Target, Actinomycetaceae immunity protein Imm33 domain-containing protein: MADTQSPEIPEFIPKSGACLVTNTILSGEGRLKWCVREESARPEDNGWRFFSHIDTDEYLADPSNFTVISFNHAIRIEPAVMGLYDLPVGTDVQLVVDEKGRRFMDNETGDVVIGPSSDGDSPEDTHED

Starting antibody Fv, with heavy (HC) and light (LC) chains each numbered sequentially: VH: EVKLEESGGGLVQPGGSMKLSCAASGFIFEYLLVDWVRQSPEKGLEWVAEIQNIDFDNAIHYAESVKGRFTVSRDDSKSSVYLQMNSLRAEDTGIYYCSGTWFRYWGQGTLVTVSA VL: QVVLTQSPGIMSASPGEKVTITCSASSSSGYMYWFQQKPGTSPKLWIYSTSNLYSGVPARFRGSGSGTSYSLTISRMEAEDAATYYCQQVVDYTVTFGGGTKLEIK

Folding the sequences together gives this model.
Amino acid sequence: MADTQSPEIPEFIPKSGACLVTNTILSGEGRLKWCVREESARPEDNGWRFFSHIDTDEYLADPSNFTVISFNHAIRIEPAVMGLYDLPVGTDVQLVVDEKGRRFMDNETGDVVIGPSSDGDSPEDTHED
Amino acid sequence: EVKLEESGGGLVQPGGSMKLSCAASGFIFEYLLVDWVRQSPEKGLEWVAEIQNIDFDNAIHYAESVKGRFTVSRDDSKSSVYLQMNSLRAEDTGIYYCSGTWFRYWGQGTLVTVSA
Amino acid sequence: QVVLTQSPGIMSASPGEKVTITCSASSSSGYMYWFQQKPGTSPKLWIYSTSNLYSGVPARFRGSGSGTSYSLTISRMEAEDAATYYCQQVVDYTVTFGGGTKLEIK
Repeated sequence: MADTQSPEIPEFIPKSGACLVTNTILSGEGRLKWCVREESARPEDNGWRFFSHIDTDEYLADPSNFTVISFNHAIRIEPAVMGLYDLPVGTDVQLVVDEKGRRFMDNETGDVVIGPSSDGDSPEDTHED
Repeated sequence: EVKLEESGGGLVQPGGSMKLSCAASGFIFEYLLVDWVRQSPEKGLEWVAEIQNIDFDNAIHYAESVKGRFTVSRDDSKSSVYLQMNSLRAEDTGIYYCSGTWFRYWGQGTLVTVSA
Repeated sequence: QVVLTQSPGIMSASPGEKVTITCSASSSSGYMYWFQQKPGTSPKLWIYSTSNLYSGVPARFRGSGSGTSYSLTISRMEAEDAATYYCQQVVDYTVTFGGGTKLEIK
């Protein structure tokens, strides 16, 4: 039998577990923007928490605005998330998307953590407004 | 606003059966995972079962004390989770809560009394 | 199978006193959750992943511990803190609660 019966969510990373996303990401109203990794509380919880570009501090303070999804589902929503998988608890980054692609920048330092750096080889690289 | 509401509790004789419902509103229901937890004065809080969401194939896990007697199911068209309890025993007496999203949300509970 | 043993089962504290509730696990296998429950209401998640206060929990609460020994501490007891506190752990998809500690105000 052909592989055309595959699950709706591909298994990008086997056994990558569960994470939390805000409902605005899951509904498609917001784009995945902010990513933090917390300590896991359950075997399947990989500690990742994802927030959208439209989520206010008030929205994020309300636990009812979060949903558990698989990490592979988060990758399907935003493929750049795959690169975050092995980053440690305490990671706090934001996704920057420009003409050159996607990169994650540390929210405390502003350094590029994953993805193309603007400082070496990217004359067409533009920062997001 | 999210809400979980249990129903279906009542009095039942030992060996009997009862079906509890957990109605959910305000959730993206196919992604809601639910735990059943019961409470009695003797044992306090006691986990009963969990049903995962669609991302985890709606997998179900049971406490050893209820395996083979209790069955969890979900019906997305009714935004509800069910706990079918068979072969009830006196020690199954308690308030039964449904709890969502890794115990972040709790219903009000429904009382089940198993008494001869 | 993990067994969670809470101590004490019941205690009283005066306003302003420091309160410590302990939870011992039979094996070293995870992080600890804590729940608060007041009479006639449902439990509420209070502390997750051993030391993180859930949304809306007052800063006077603290969770700590590792291995088999965990505690919930209230730096200064207030009347509203009178409740029953349950510890919880999840291991291999099995959820276990402690027996509870009823905290009363003097």

Computation, not experiment, underlies every structure and effect on binding reported here.

Design 1 is HC Tyr31Thr + HC Asp35Thr + HC Thr101Phe + HC Tyr105Met. HC Tyr31, in CDR-H1, rests against target Leu26, Thr67, Ile69 and His73; the other three only graze the target. In summary, predicted binding falls sharply. No reliable pose emerges. Losing the aromatic ring may contribute, but no change is isolated.

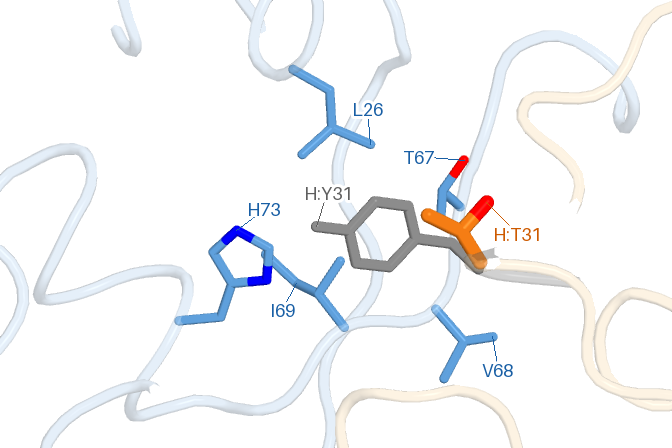
HC Tyr31Thr (old side chain gray, new orange) beside target Leu26, Thr67, Ile69 and His73 (blue). Each close-up shows one of several predicted models, with close polar atoms joined by dashes; the discussion ignores those that don't recur across predictions.

Design 2 is HC Asp55Glu + HC Trp102Phe + HC Phe103Ser + LC Tyr48Glu. HC Asp55 hydrogen-bonds to target Ser70 and His73, and HC Trp102 covers target Ala18, Leu20, Arg42, Asp45 and Val68. HC Phe103 brushes target Arg42, while LC Tyr48 hydrogen-bonds to target Glu38. In short, much worse binding is expected. The pose is uncertain, though shrinking two CDR-H3 aromatics plausibly costs packing.

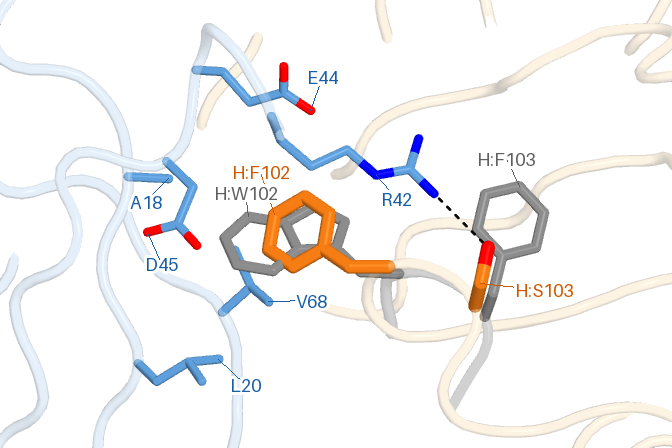
HC Trp102Phe + HC Phe103Ser near target Ala18, Leu20, Arg42 and Val68.

Design 3, LC Tyr31Ile, replaces a CDR-L1 ring lying against target Glu39 and Ser40. Once it is in the sequence, predicted affinity is about the same. Isoleucine scarcely reaches either residue, suggesting that this packing matters little.

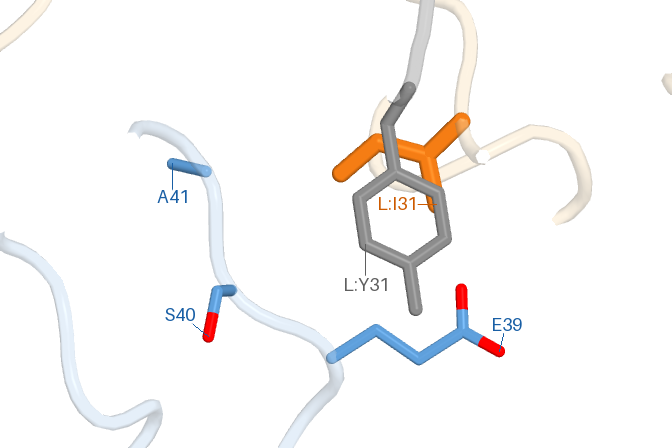
LC Tyr31Ile near target Glu39, Ser40 and Ala41.

Design 4, HC Asp55Asn, alters a CDR-H2 residue that contacts target Ile69 and hydrogen-bonds to target His73 and the Ser70 backbone. This variant's modelled binding is weaker than that of the current lead, still the starting antibody. Asparagine keeps these contacts, so the negative charge may matter, although two LC hydrogen bonds also disappear.

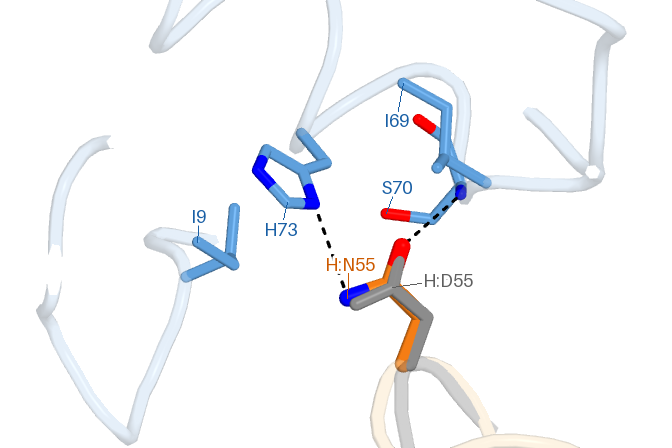
HC Asp55Asn near target Ile69, Ser70 and His73.

Design 5, LC Val90Trp, enlarges a CDR-L3 residue touching target Arg42 and Pro43. Essentially, it pushes predicted binding downward. Tryptophan keeps both contacts and adds target Ala41, so the contacts do not explain the decline.

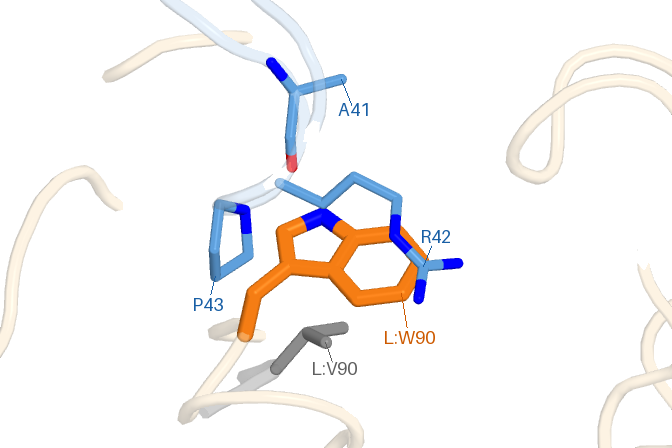
LC Val90Trp near target Ala41, Arg42 and Pro43.

Design 6, HC Leu33Ile, reshapes a CDR-H1 side chain resting on target Val68. For this change, computed binding is higher, and the design becomes the current lead. Isoleucine retains that contact. HC Trp102 and LC Tyr48 now reach target Ala41, and LC Tyr33 hydrogen-bonds to the target Arg42 backbone, while some other packing is lost. The β-branched side chain may subtly reseat the interface.

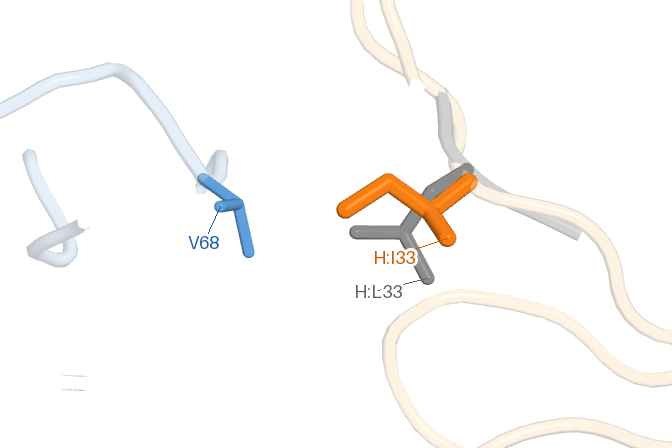
HC Leu33Ile beside target Val68.

Design 7, HC Glu30Lys, reverses a CDR-H1 charge that has no persistent target contact. In summary, predicted binding hardly moves. Lysine also finds no partner, which probably explains the tolerance.

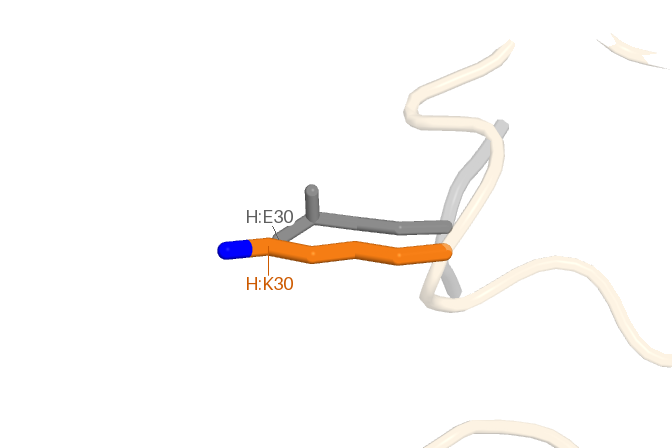
HC Glu30Lys, with no target residue close enough to draw.

Design 8 is HC Gln52Arg + HC Asp55Thr + LC Tyr33Trp + LC Ser49Asn. HC Gln52 grazes target Glu44, and HC Asp55 holds target Ser70 and His73. The LC residues hydrogen-bond to the target backbone from Ser40 to Arg42. In short, far weaker binding is predicted. The arginine forms a salt bridge with target Glu44 but approaches target Arg42, and the threonine lacks the bond to target His73. Repulsion and the missing aspartate may both contribute.

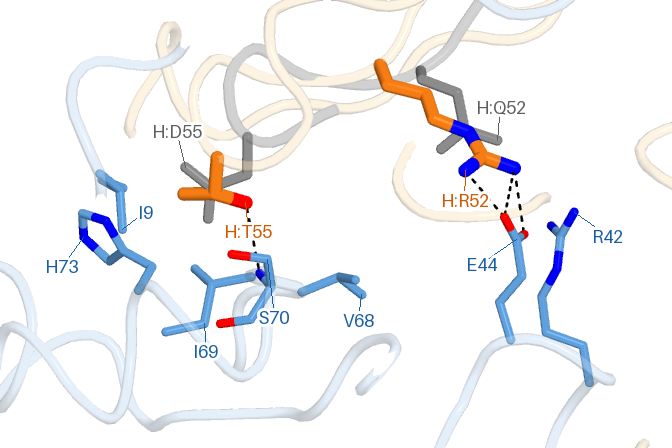
HC Asp55Thr + HC Gln52Arg near target Arg42, Glu44, Ser70 and His73.

Design 9 is HC Tyr105Arg + LC Tyr33Gly + LC Asn52Thr + LC Tyr54Leu. HC Tyr105 hydrogen-bonds to the target backbone at Pro63 and Ser64, as LC Tyr33 does at Ala41 and Arg42. LC Asn52 contacts target Glu39, and LC Tyr54 skims target Pro63. With these changes in place, computed affinity is roughly unchanged. Those backbone bonds vanish, perhaps offset by new packing against target Pro63 and a bond from LC Tyr48 to target Glu38.

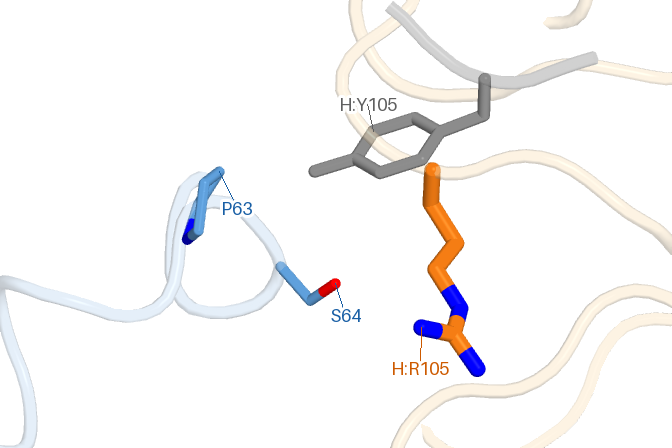
HC Tyr105Arg near target Pro63 and Ser64.

Design 10, HC Asp55His, replaces the carboxylate bonded to target Ser70 and His73. This variant's predicted binding is far weaker than the current lead's. Histidine keeps the bond to target His73 but loses the one to the Ser70 backbone; a bulkier, largely neutral ring probably suits this site poorly.

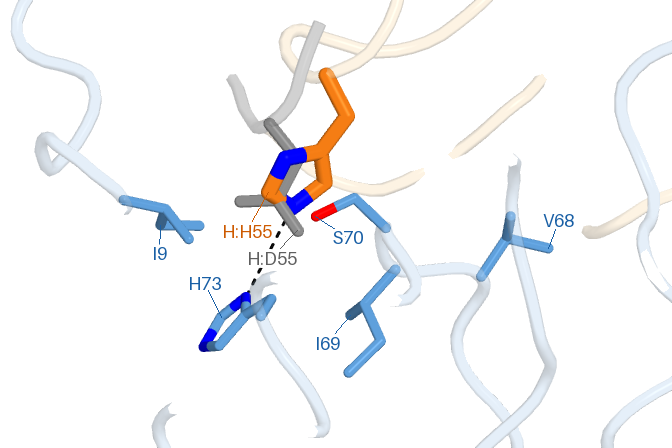
HC Asp55His near target Ile69, Ser70 and His73.

Design 11, HC Asp55Ser, shortens the same partner of target Ile69, Ser70 and His73. Essentially, it drives modelled binding steeply downward. Serine still hydrogen-bonds to the latter two but no longer packs against them, suggesting that hydrogen bonds cannot substitute for aspartate's shape and charge.

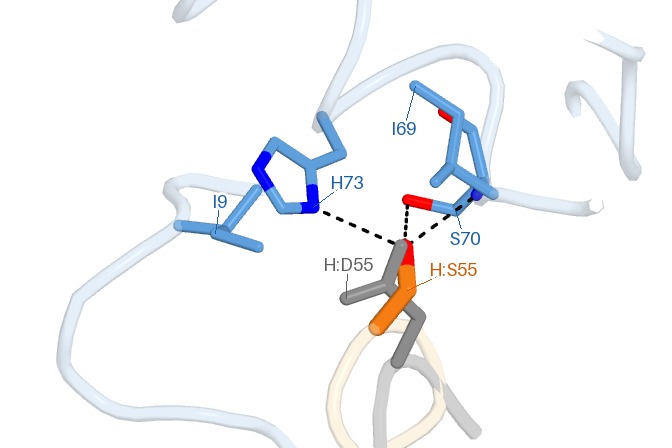
HC Asp55Ser near target Ile69, Ser70 and His73.

Design 12, HC Arg104Lys, alters a CDR-H3 residue in marginal contact with target Leu20 and Ala41. For this change, predicted binding is higher, and it joins HC Leu33Ile in the current lead. Lysine only brushes target Leu20, and LC Tyr33 loses its bond to the target Arg42 backbone, leaving the gain unexplained.

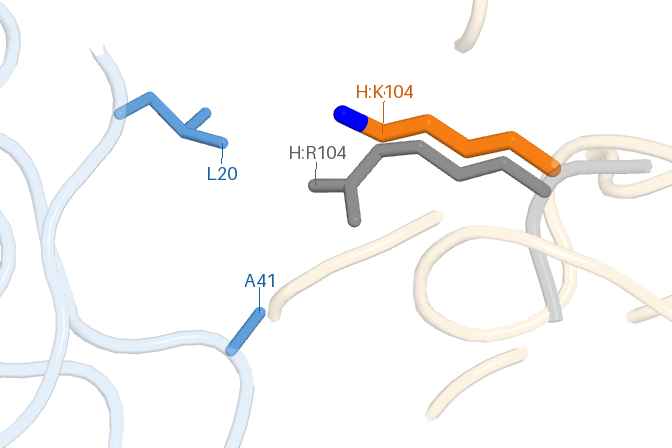
HC Arg104Lys near target Leu20 and Ala41.

Design 13 is HC Tyr31Trp + LC Tyr31Phe + LC Tyr33Arg + LC Ser49Asp. HC Tyr31 covers target Leu26, Thr67, Ile69 and His73. The LC residues line target Glu39 to Ala41, with LC Tyr33 bonded to the latter's backbone. In summary, computed binding drops greatly. The tryptophan gains a bond to target His73 but leaves target Leu26, and the arginine sits against target Arg42. Repulsion there is one plausible cause among several.

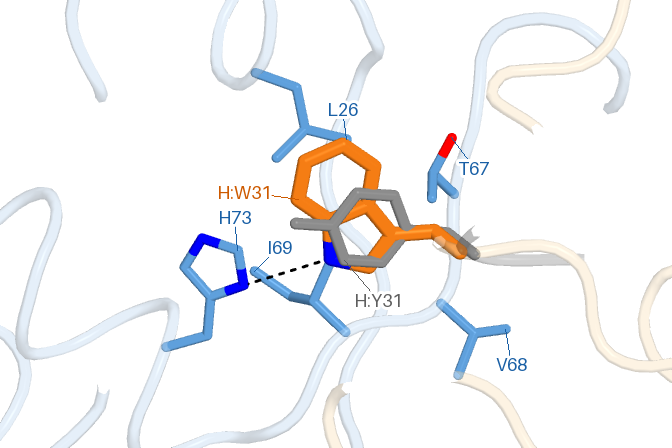
HC Tyr31Trp near target Leu26, Thr67, Ile69 and His73.

Design 14 is HC Gln52Asn + HC Thr101Asp + LC Val90Glu + LC Tyr93Asn. HC Gln52 and LC Tyr93 graze target Glu44, HC Thr101 skims target Val68, and LC Val90 rests on target Arg42 and Pro43. In short, better binding is predicted, and all four changes are kept. LC Glu90 takes over the salt bridge to target Arg42 from HC Glu50, despite lying near target Glu44. The target's N-terminus also engages: its Asp3 hydrogen-bonds to HC Asn52, its Met1 backbone to LC Asn93, and its Gln5 and Ser6 to the HC Asp55 backbone. HC Asp101 makes little contact. The new salt bridge and N-terminal bonds may both help, but their effects cannot be separated.

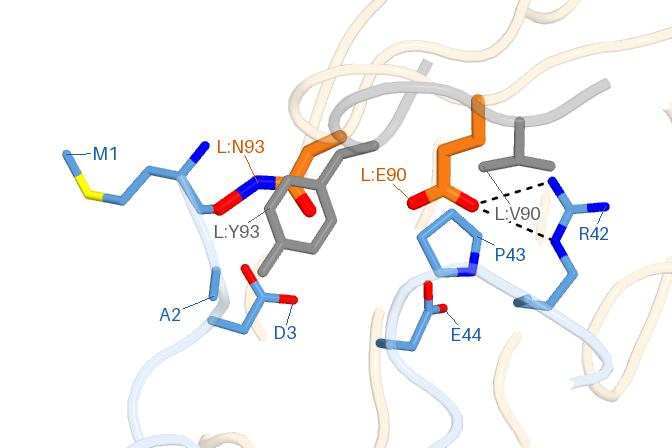
LC Val90Glu + LC Tyr93Asn near target Met1, Arg42, Pro43 and Glu44.

Design 14 is the best overall and is predicted to bind far better than the starting antibody, with a confidently modelled interface. It carries HC Leu33Ile + HC Gln52Asn + HC Thr101Asp + HC Arg104Lys + LC Val90Glu + LC Tyr93Asn.

Final sequence: VH: EVKLEESGGGLVQPGGSMKLSCAASGFIFEYLIVDWVRQSPEKGLEWVAEINNIDFDNAIHYAESVKGRFTVSRDDSKSSVYLQMNSLRAEDTGIYYCSGDWFKYWGQGTLVTVSA VL: QVVLTQSPGIMSASPGEKVTITCSASSSSGYMYWFQQKPGTSPKLWIYSTSNLYSGVPARFRGSGSGTSYSLTISRMEAEDAATYYCQQEVDNTVTFGGGTKLEIK

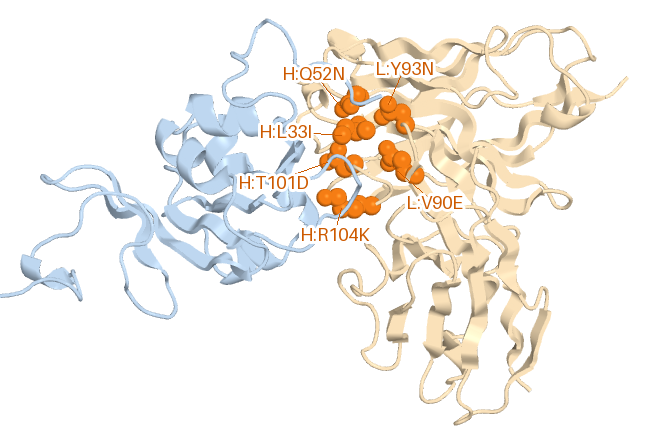
The final complex, with the target pale blue, the binder pale orange and changed side chains as orange spheres.

The predictions favor a binder with aspartate at HC 55, facing target Ser70 and His73; asparagine, histidine and serine each do worse. They favor isoleucine over leucine at HC 33, against target Val68, and lysine over arginine at HC 104. HC Tyr31 and HC Trp102 supply broad aromatic packing and appear worth keeping, although neither is changed alone. As part of a group, glutamate at LC 90 suits target Arg42, and short amides at HC 52 and LC 93 suit the target's N-terminus. HC 30 and LC 31 tolerate the single changes tried. The predictions disfavor tryptophan at LC 90 and, less certainly, positive charge beside target Arg42.